# Side-chain changes in a nanobody designed against UvrC

The target was UvrABC system protein C (UvrC) from Thermotoga maritima.

Target sequence, possibly a single domain: MKEKIRKKILLAPEEPGVYIFKNKGVPIYIGKAKRLSNRLRSYLNPQTEKVFRIGEEADELETIVVMNEREAFILEANLIKKYRPKYAVRLKDTDF

Starting nanobody, numbered sequentially along the chain: QVQLVESGGGSVQAGGSLRLSCVASGDTSDVLVYGWFRQAPGKEREGVAALLTLIGRAYYADSVKGRFTVSLDNAKNTVYLQMNSLKPEDTALYYCAAKATIRTNLLPSEVYDYWGQGTQVTVSA

All structures and outcomes here were computed predictions, not experimental measurements.

## 1. I102V + R103Y

The I102V + R103Y candidate was expected to be a much weaker binder than the starting design, which remained the baseline. In the binder's CDR3, I102 had rested against target I20, I64 and L79 and made a backbone hydrogen bond to target K22, while R103 formed salt bridges with target E60 and E62. The candidate could not be placed reliably. Lost hydrophobic bulk, lost charge or both may have been responsible.

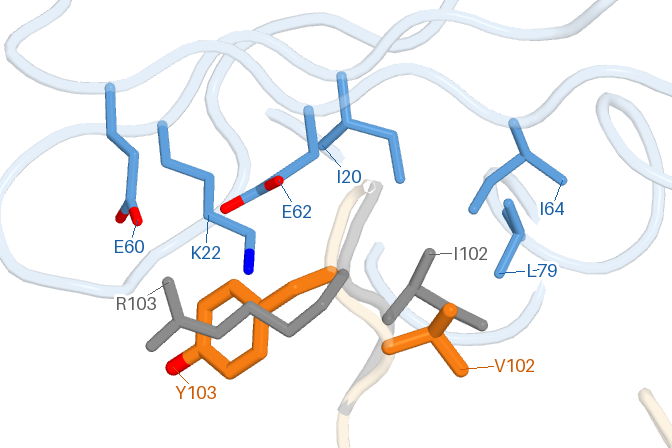
I102V + R103Y overlaid on the baseline pose near target I20, E60, E62 and I64, with old side chains gray, new ones orange and target residues blue. These views use one predicted model apiece and draw its polar contacts as dashes; the description keeps to bonds found in a majority of the models.

## 2. Y59V + T104I

Y59V + T104I was expected to hurt binding severely. Binder Y59 had hydrogen-bonded to the backbone of target V65, and binder T104 to target K8, E62 and the T63 backbone. No dependable complex emerged, plausibly because neither valine nor isoleucine has a hydroxyl for hydrogen bonding.

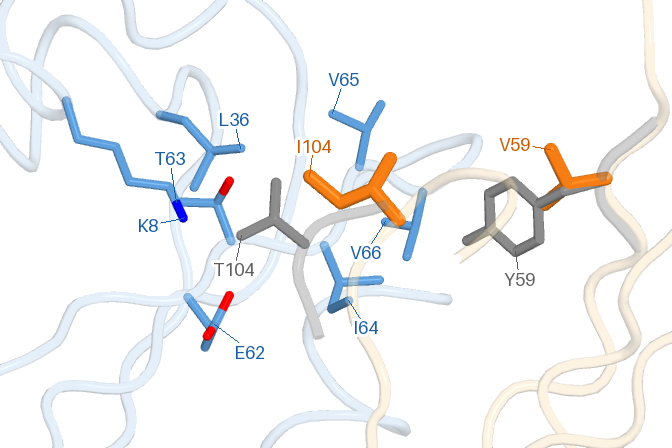
Y59V + T104I overlaid on the baseline pose beside target K8, E62, T63 and V65.

## 3. Y59E + R103P

With Y59E + R103P, a much weaker binder was again expected, and its position on the target was uncertain. Glutamate cannot donate the hydrogen bond that tyrosine offered the target V65 backbone. Proline removed the charge facing target E60 and E62 and may also have distorted CDR3.

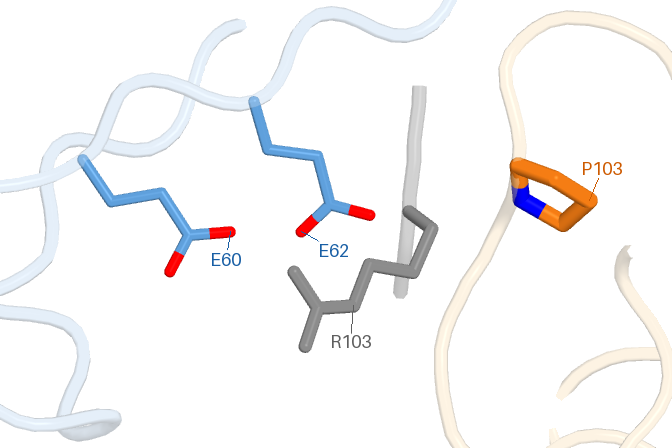
R103P with target E60 and E62.

## 4. T101D + R103K

T101D + R103K was expected to help, and both mutations entered the baseline. Binder T101 had only grazed target Y83, whereas aspartate formed a salt bridge with target K22. Lysine at binder position 103 kept the salt bridges to target E60 and E62, although it lost arginine's packing against E62 and still lay near the like-charged K22. The added charge pair was a plausible source of the gain, but neither mutation was tested alone.

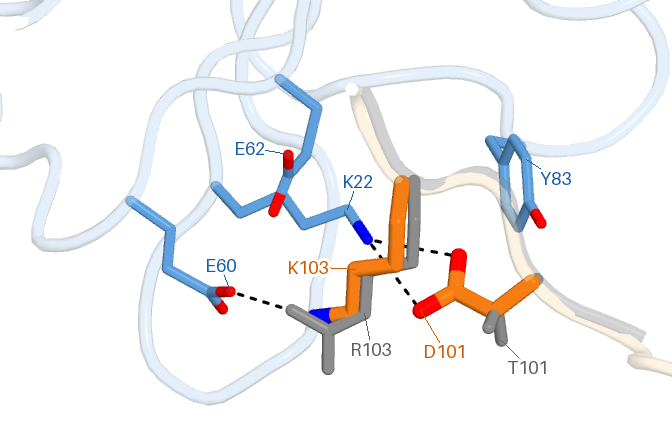
T101D + R103K with target K22, E60, E62 and Y83.

## 5. T104I

On its own, T104I was expected to give a much weaker binder. The threonine had lain against target K8 and hydrogen-bonded to K8, E62 and the T63 backbone. With isoleucine, the binder had no well-defined placement. A larger, wholly nonpolar side chain probably could not satisfy this polar site.

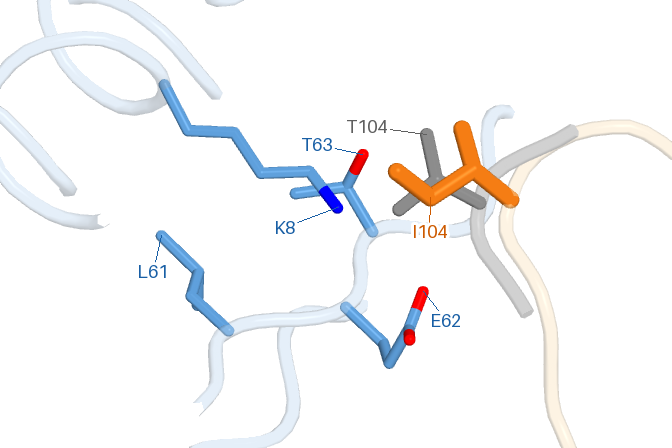
T104I with target K8, L61, E62 and T63.

## 6. P108A

The P108A candidate was expected to be a stronger binder and became the baseline. Neither proline nor alanine at this CDR3 position made persistent contact with the target. Elsewhere, binder L106 gained packing against target I64, while binder I102 lost its contact with target L79. Removing the rigid proline may have let the loop settle differently, though the contacts did not clearly explain the gain.

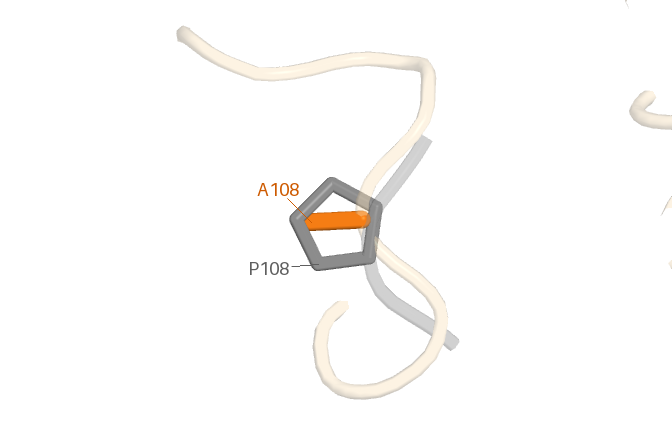
P108A, with no target residue near enough to be drawn.

## 7. Y59E + L106K

Y59E + L106K was expected to hurt greatly, and no reliable binding mode was found. The mutations removed the hydroxyl serving the target V65 backbone and put a charge where leucine had met the hydrophobic target I64. Either mismatch could have accounted for the result.

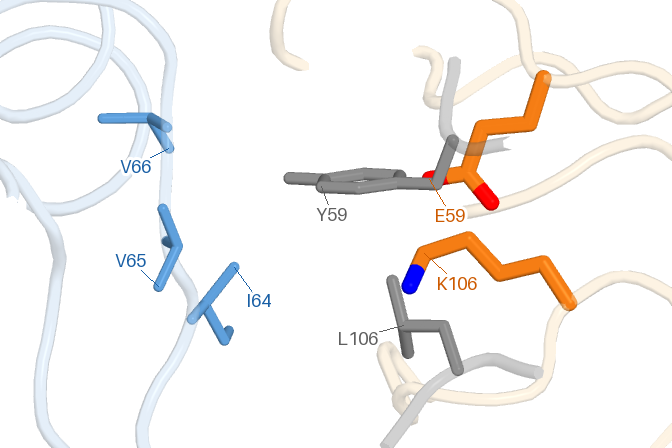
Y59E + L106K with target I64, V65 and V66.

## 8. K99L + T104S

For K99L + T104S, the expectation was a stronger binder, and both mutations were carried forward. Binder position 99 had no lasting target contact before or after. Serine at 104 gave up threonine's packing against target K8 but preserved the hydrogen bonds to K8, E62 and the T63 backbone, and binder I102 regained its contact with target L79. The hydroxyl thus appeared to matter more than the methyl group, although the gain could not be assigned to either mutation.

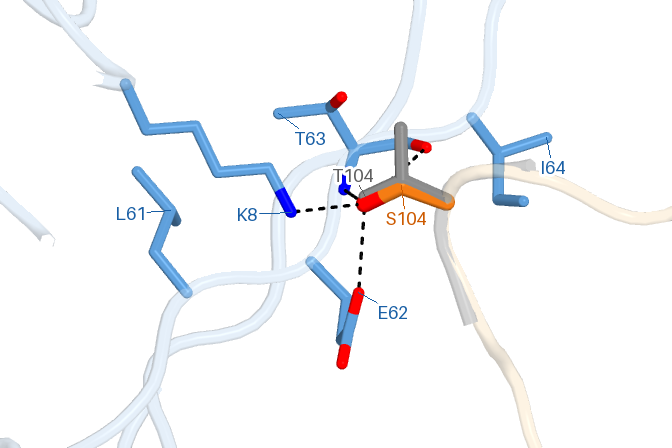
T104S with target K8, E62 and T63.

## 9. L52I + R57E

L52I + R57E was expected to produce a far weaker binder. In the binder's CDR2, L52 had leaned on target L75, while R57 lay against target M67 and formed a salt bridge with E71. The candidate's placement was unresolved. Isoleucine was a conservative replacement, whereas glutamate would have faced the acidic E71, making repulsion the likelier cause.

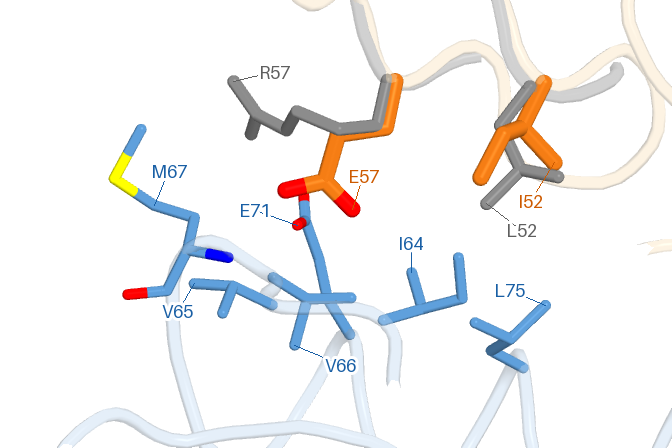
L52I + R57E overlaid on the baseline pose near target M67, E71 and L75.

## 10. I55L + Y59D

Together, I55L + Y59D were expected to hurt substantially. Leucine at binder position 55 retained the packing against target E71, I74 and L75, but the short D59 lost the bond to the target V65 backbone. Binder R57 took up a hydrogen bond there and gave up target M67 and E71. Binder L54 also lost target L79, while binder D101 gained a hydrogen bond to target Y83. The new bonds apparently did not offset the disruption of CDR2.

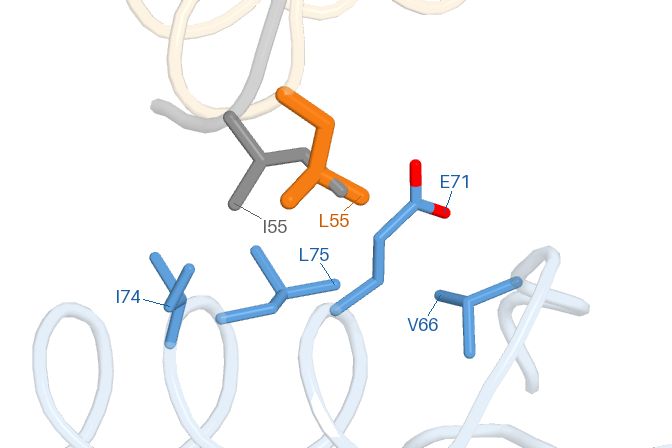
I55L with target V66, E71, I74 and L75.

## 11. R57V + D101Y

The R57V + D101Y candidate was expected to be a much weaker binder. Valine packed against target E71 but lacked arginine's salt bridge to it and its contact with M67. Tyrosine merely brushed target K22 and Y83, where aspartate had paired with K22. Neutral side chains seemed poor substitutes for complementary charges, though the share due to each mutation was unknown.

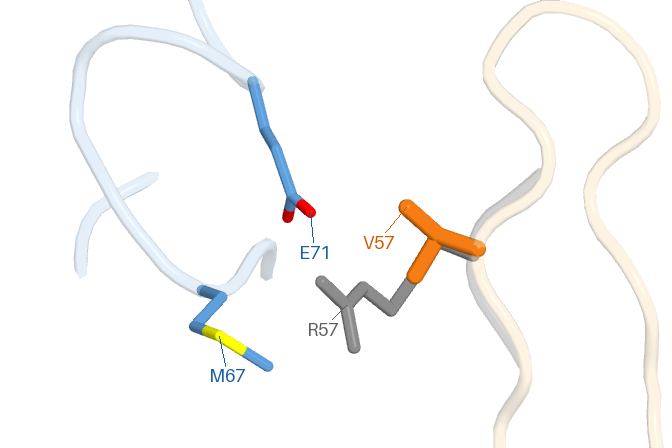
R57V with target M67 and E71.

## 12. L32R + R57T

L32R + R57T was expected to hurt severely and yielded no trustworthy arrangement of the complex. Binder L32, in CDR1, had rested on target K82, where an arginine might be repelled. Threonine at binder position 57 had neither the charge to pair with target E71 nor, probably, the reach to cover M67.

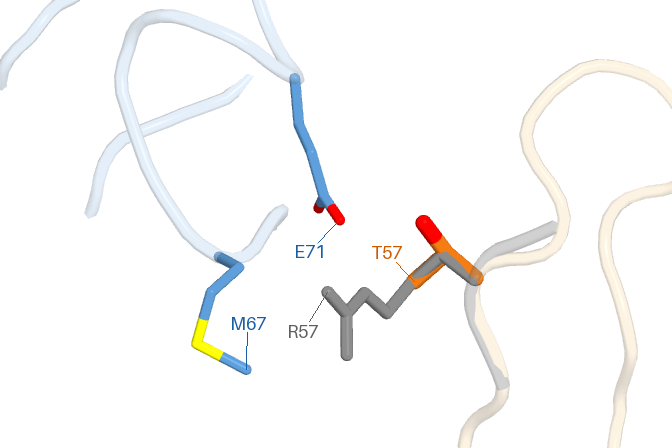
R57T overlaid on the baseline pose beside target M67 and E71.

## 13. Y59L

Y59L alone was expected to make the nanobody a much weaker binder. The hydrogen bond to the target V65 backbone disappeared, leucine found no stable contact in its place, and binder L54 lost its packing against target L79. This isolated the tyrosine's importance, presumably as a long, rigid support that delivered a hydroxyl to the target strand.

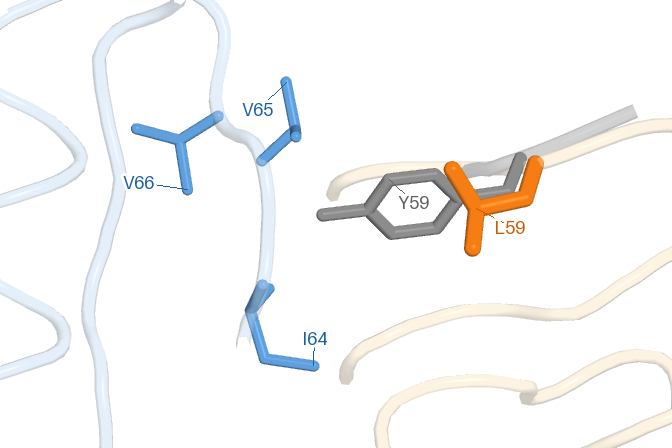
Y59L with target I64, V65 and V66.

## 14. Y59L + D101E

With Y59L + D101E, a far weaker binder was also expected. Glutamate preserved the salt bridge to target K22, but leucine again failed to engage target V65. Binder L54 lost target L79, and binder R57 lost its salt bridge to target E71. Because Y59L had been so damaging alone, this candidate revealed little about D101E.

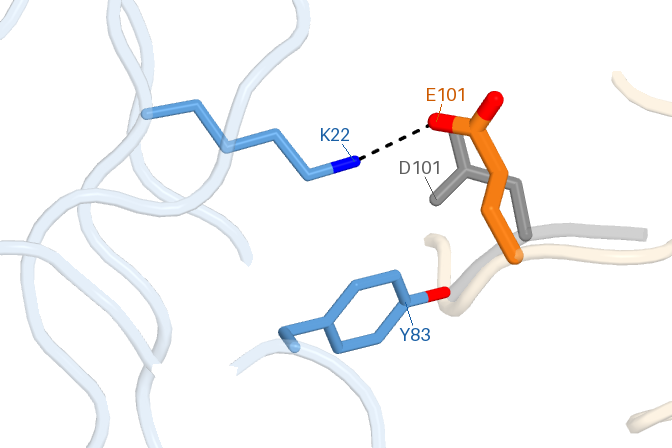
D101E with target K22 and Y83.

## 15. L54S + D101E

L54S + D101E was expected to hurt. Binder L54 had covered target L75, N78 and L79 along a helix, whereas the small, polar serine scarcely reached L75 and N78. This time binder E101 did not pair with target K22 and only skimmed Y83, and binder K103 lost its salt bridges to target E60 and E62. Poorer packing and lost charge pairing may each have contributed.

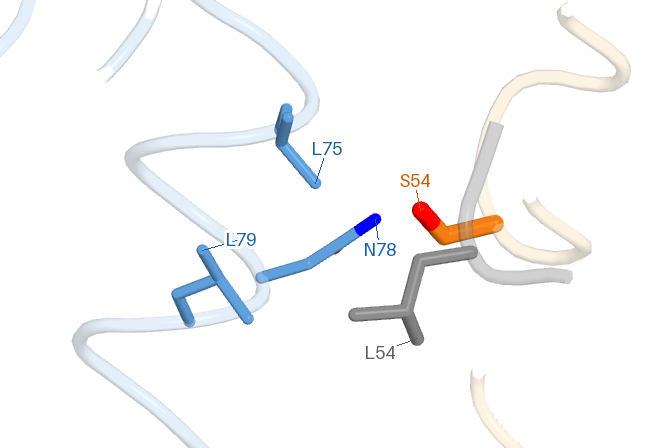
L54S with target L75, N78 and L79.

## 16. L52I

L52I was expected to leave binding about the same, and it was not adopted. Isoleucine met target L75 as leucine had. Binder R57 gained packing against target E71 and binder D101 a hydrogen bond to target Y83, while binder L54 lost target L79 and binder I102 its backbone bond to target K22. This tolerance pointed to R57E as the main liability in candidate 9.

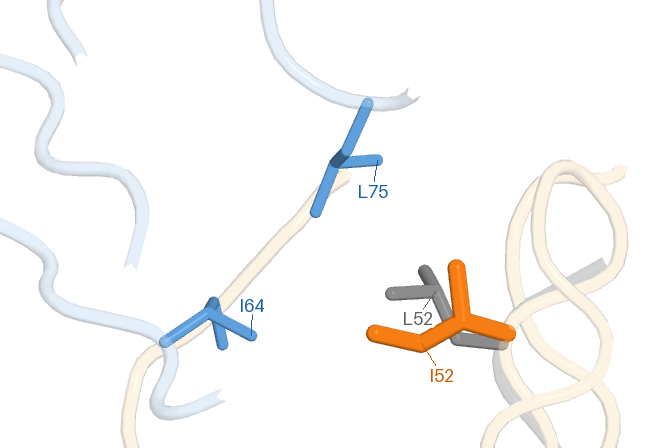
L52I with target I64 and L75.

## 17. L32V + I55R

The L32V + I55R candidate was expected to be a far weaker binder and could not be positioned with confidence. Binder I55 had nestled against target E71, I74 and L75. Despite the nearby glutamate, that largely hydrophobic patch may not have accommodated a long, charged arginine. Valine at binder position 32 may also have fallen short of target K82.

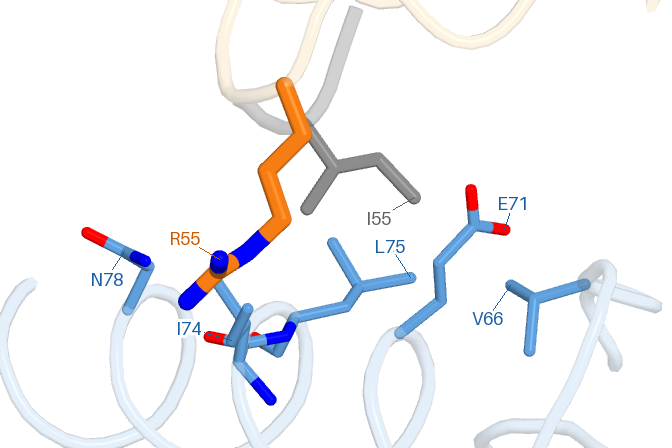
I55R overlaid on the baseline pose near target E71, I74 and L75.

## 18. K103A

K103A was expected to give a weaker binder. Alanine lost the salt bridges to target E60 and E62 and made only glancing contact with E62, T63 and I64. Binder D101 gained a hydrogen bond to target Y83. Lysine's attraction to the glutamates appeared to outweigh any repulsion from target K22.

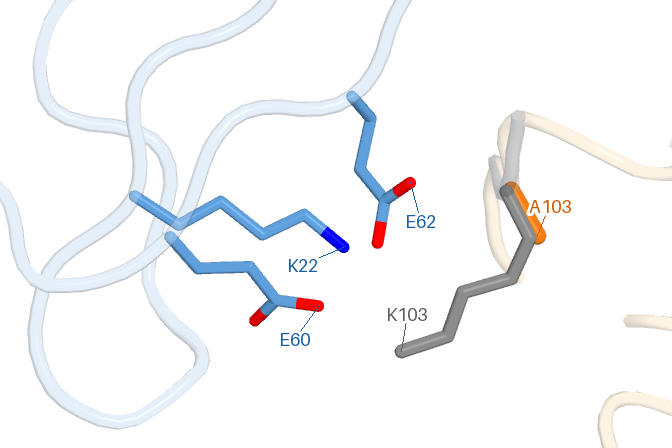
K103A with target K22, E60 and E62.

## 19. K103I + S104N

K103I + S104N was expected to hurt greatly. Isoleucine could not pair with target E60 or E62 and only grazed E62 and I64. Asparagine kept the backbone hydrogen bond to target E62 and bonded to T63, but lost serine's other bonds to K8, E62 and the T63 backbone. Binder L32 gained packing against target Y83. The larger drop than with K103A suggested a cost from S104N, although the replacement at 103 also differed.

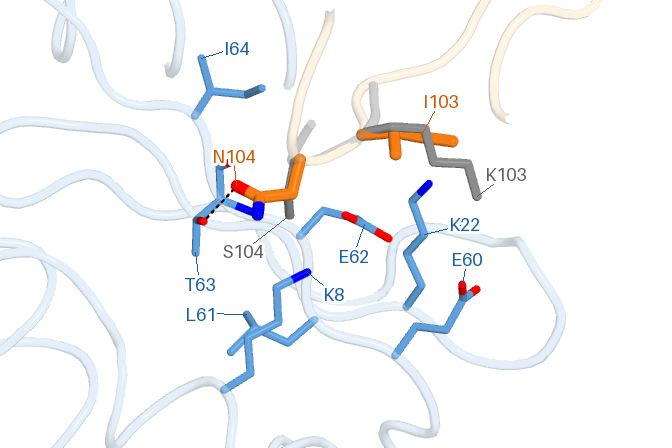
K103I + S104N with target K8, E60, E62 and T63.

## Final design and target preferences

The best design was candidate 8, carrying K99L + T101D + R103K + T104S + P108A. Its interface was modelled with confidence, and it was expected to be a much stronger binder than the starting nanobody.

Final sequence: QVQLVESGGGSVQAGGSLRLSCVASGDTSDVLVYGWFRQAPGKEREGVAALLTLIGRAYYADSVKGRFTVSLDNAKNTVYLQMNSLKPEDTALYYCAALADIKSNLLASEVYDYWGQGTQVTVSA

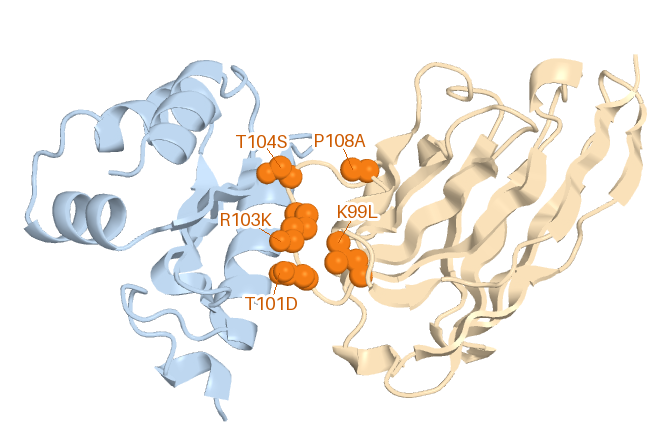
The final complex, with the target pale blue, the binder pale orange and side chains that differ from the start shown as orange spheres.

Along the target's strands, the predictions favored complementary charges and well-placed hydroxyls. Single mutations gave the clearest support to binder Y59 facing the target V65 backbone, a positive residue at 103 facing target E60 and E62, and a small hydroxyl-bearing residue at 104 beside target K8, E62 and T63. Aspartate at binder position 101, opposite target K22, was favored as part of a pair. Binder I102 and L106 supplied hydrophobic cover around target I64, and alanine was preferred to proline at 108 despite having no steady contact.

Along the target's helical surface, the favored designs kept aliphatic side chains at binder positions 32, 52, 54 and 55, with either leucine or isoleucine acceptable at 52, and arginine at 57 opposite target E71. Except at 52, this evidence came from paired mutations. Overall, the predictions argued against replacing binder Y59, removing the positive charge at 57 or 103, enlarging the side chain at 104, or putting polar or charged residues into the hydrophobic contacts.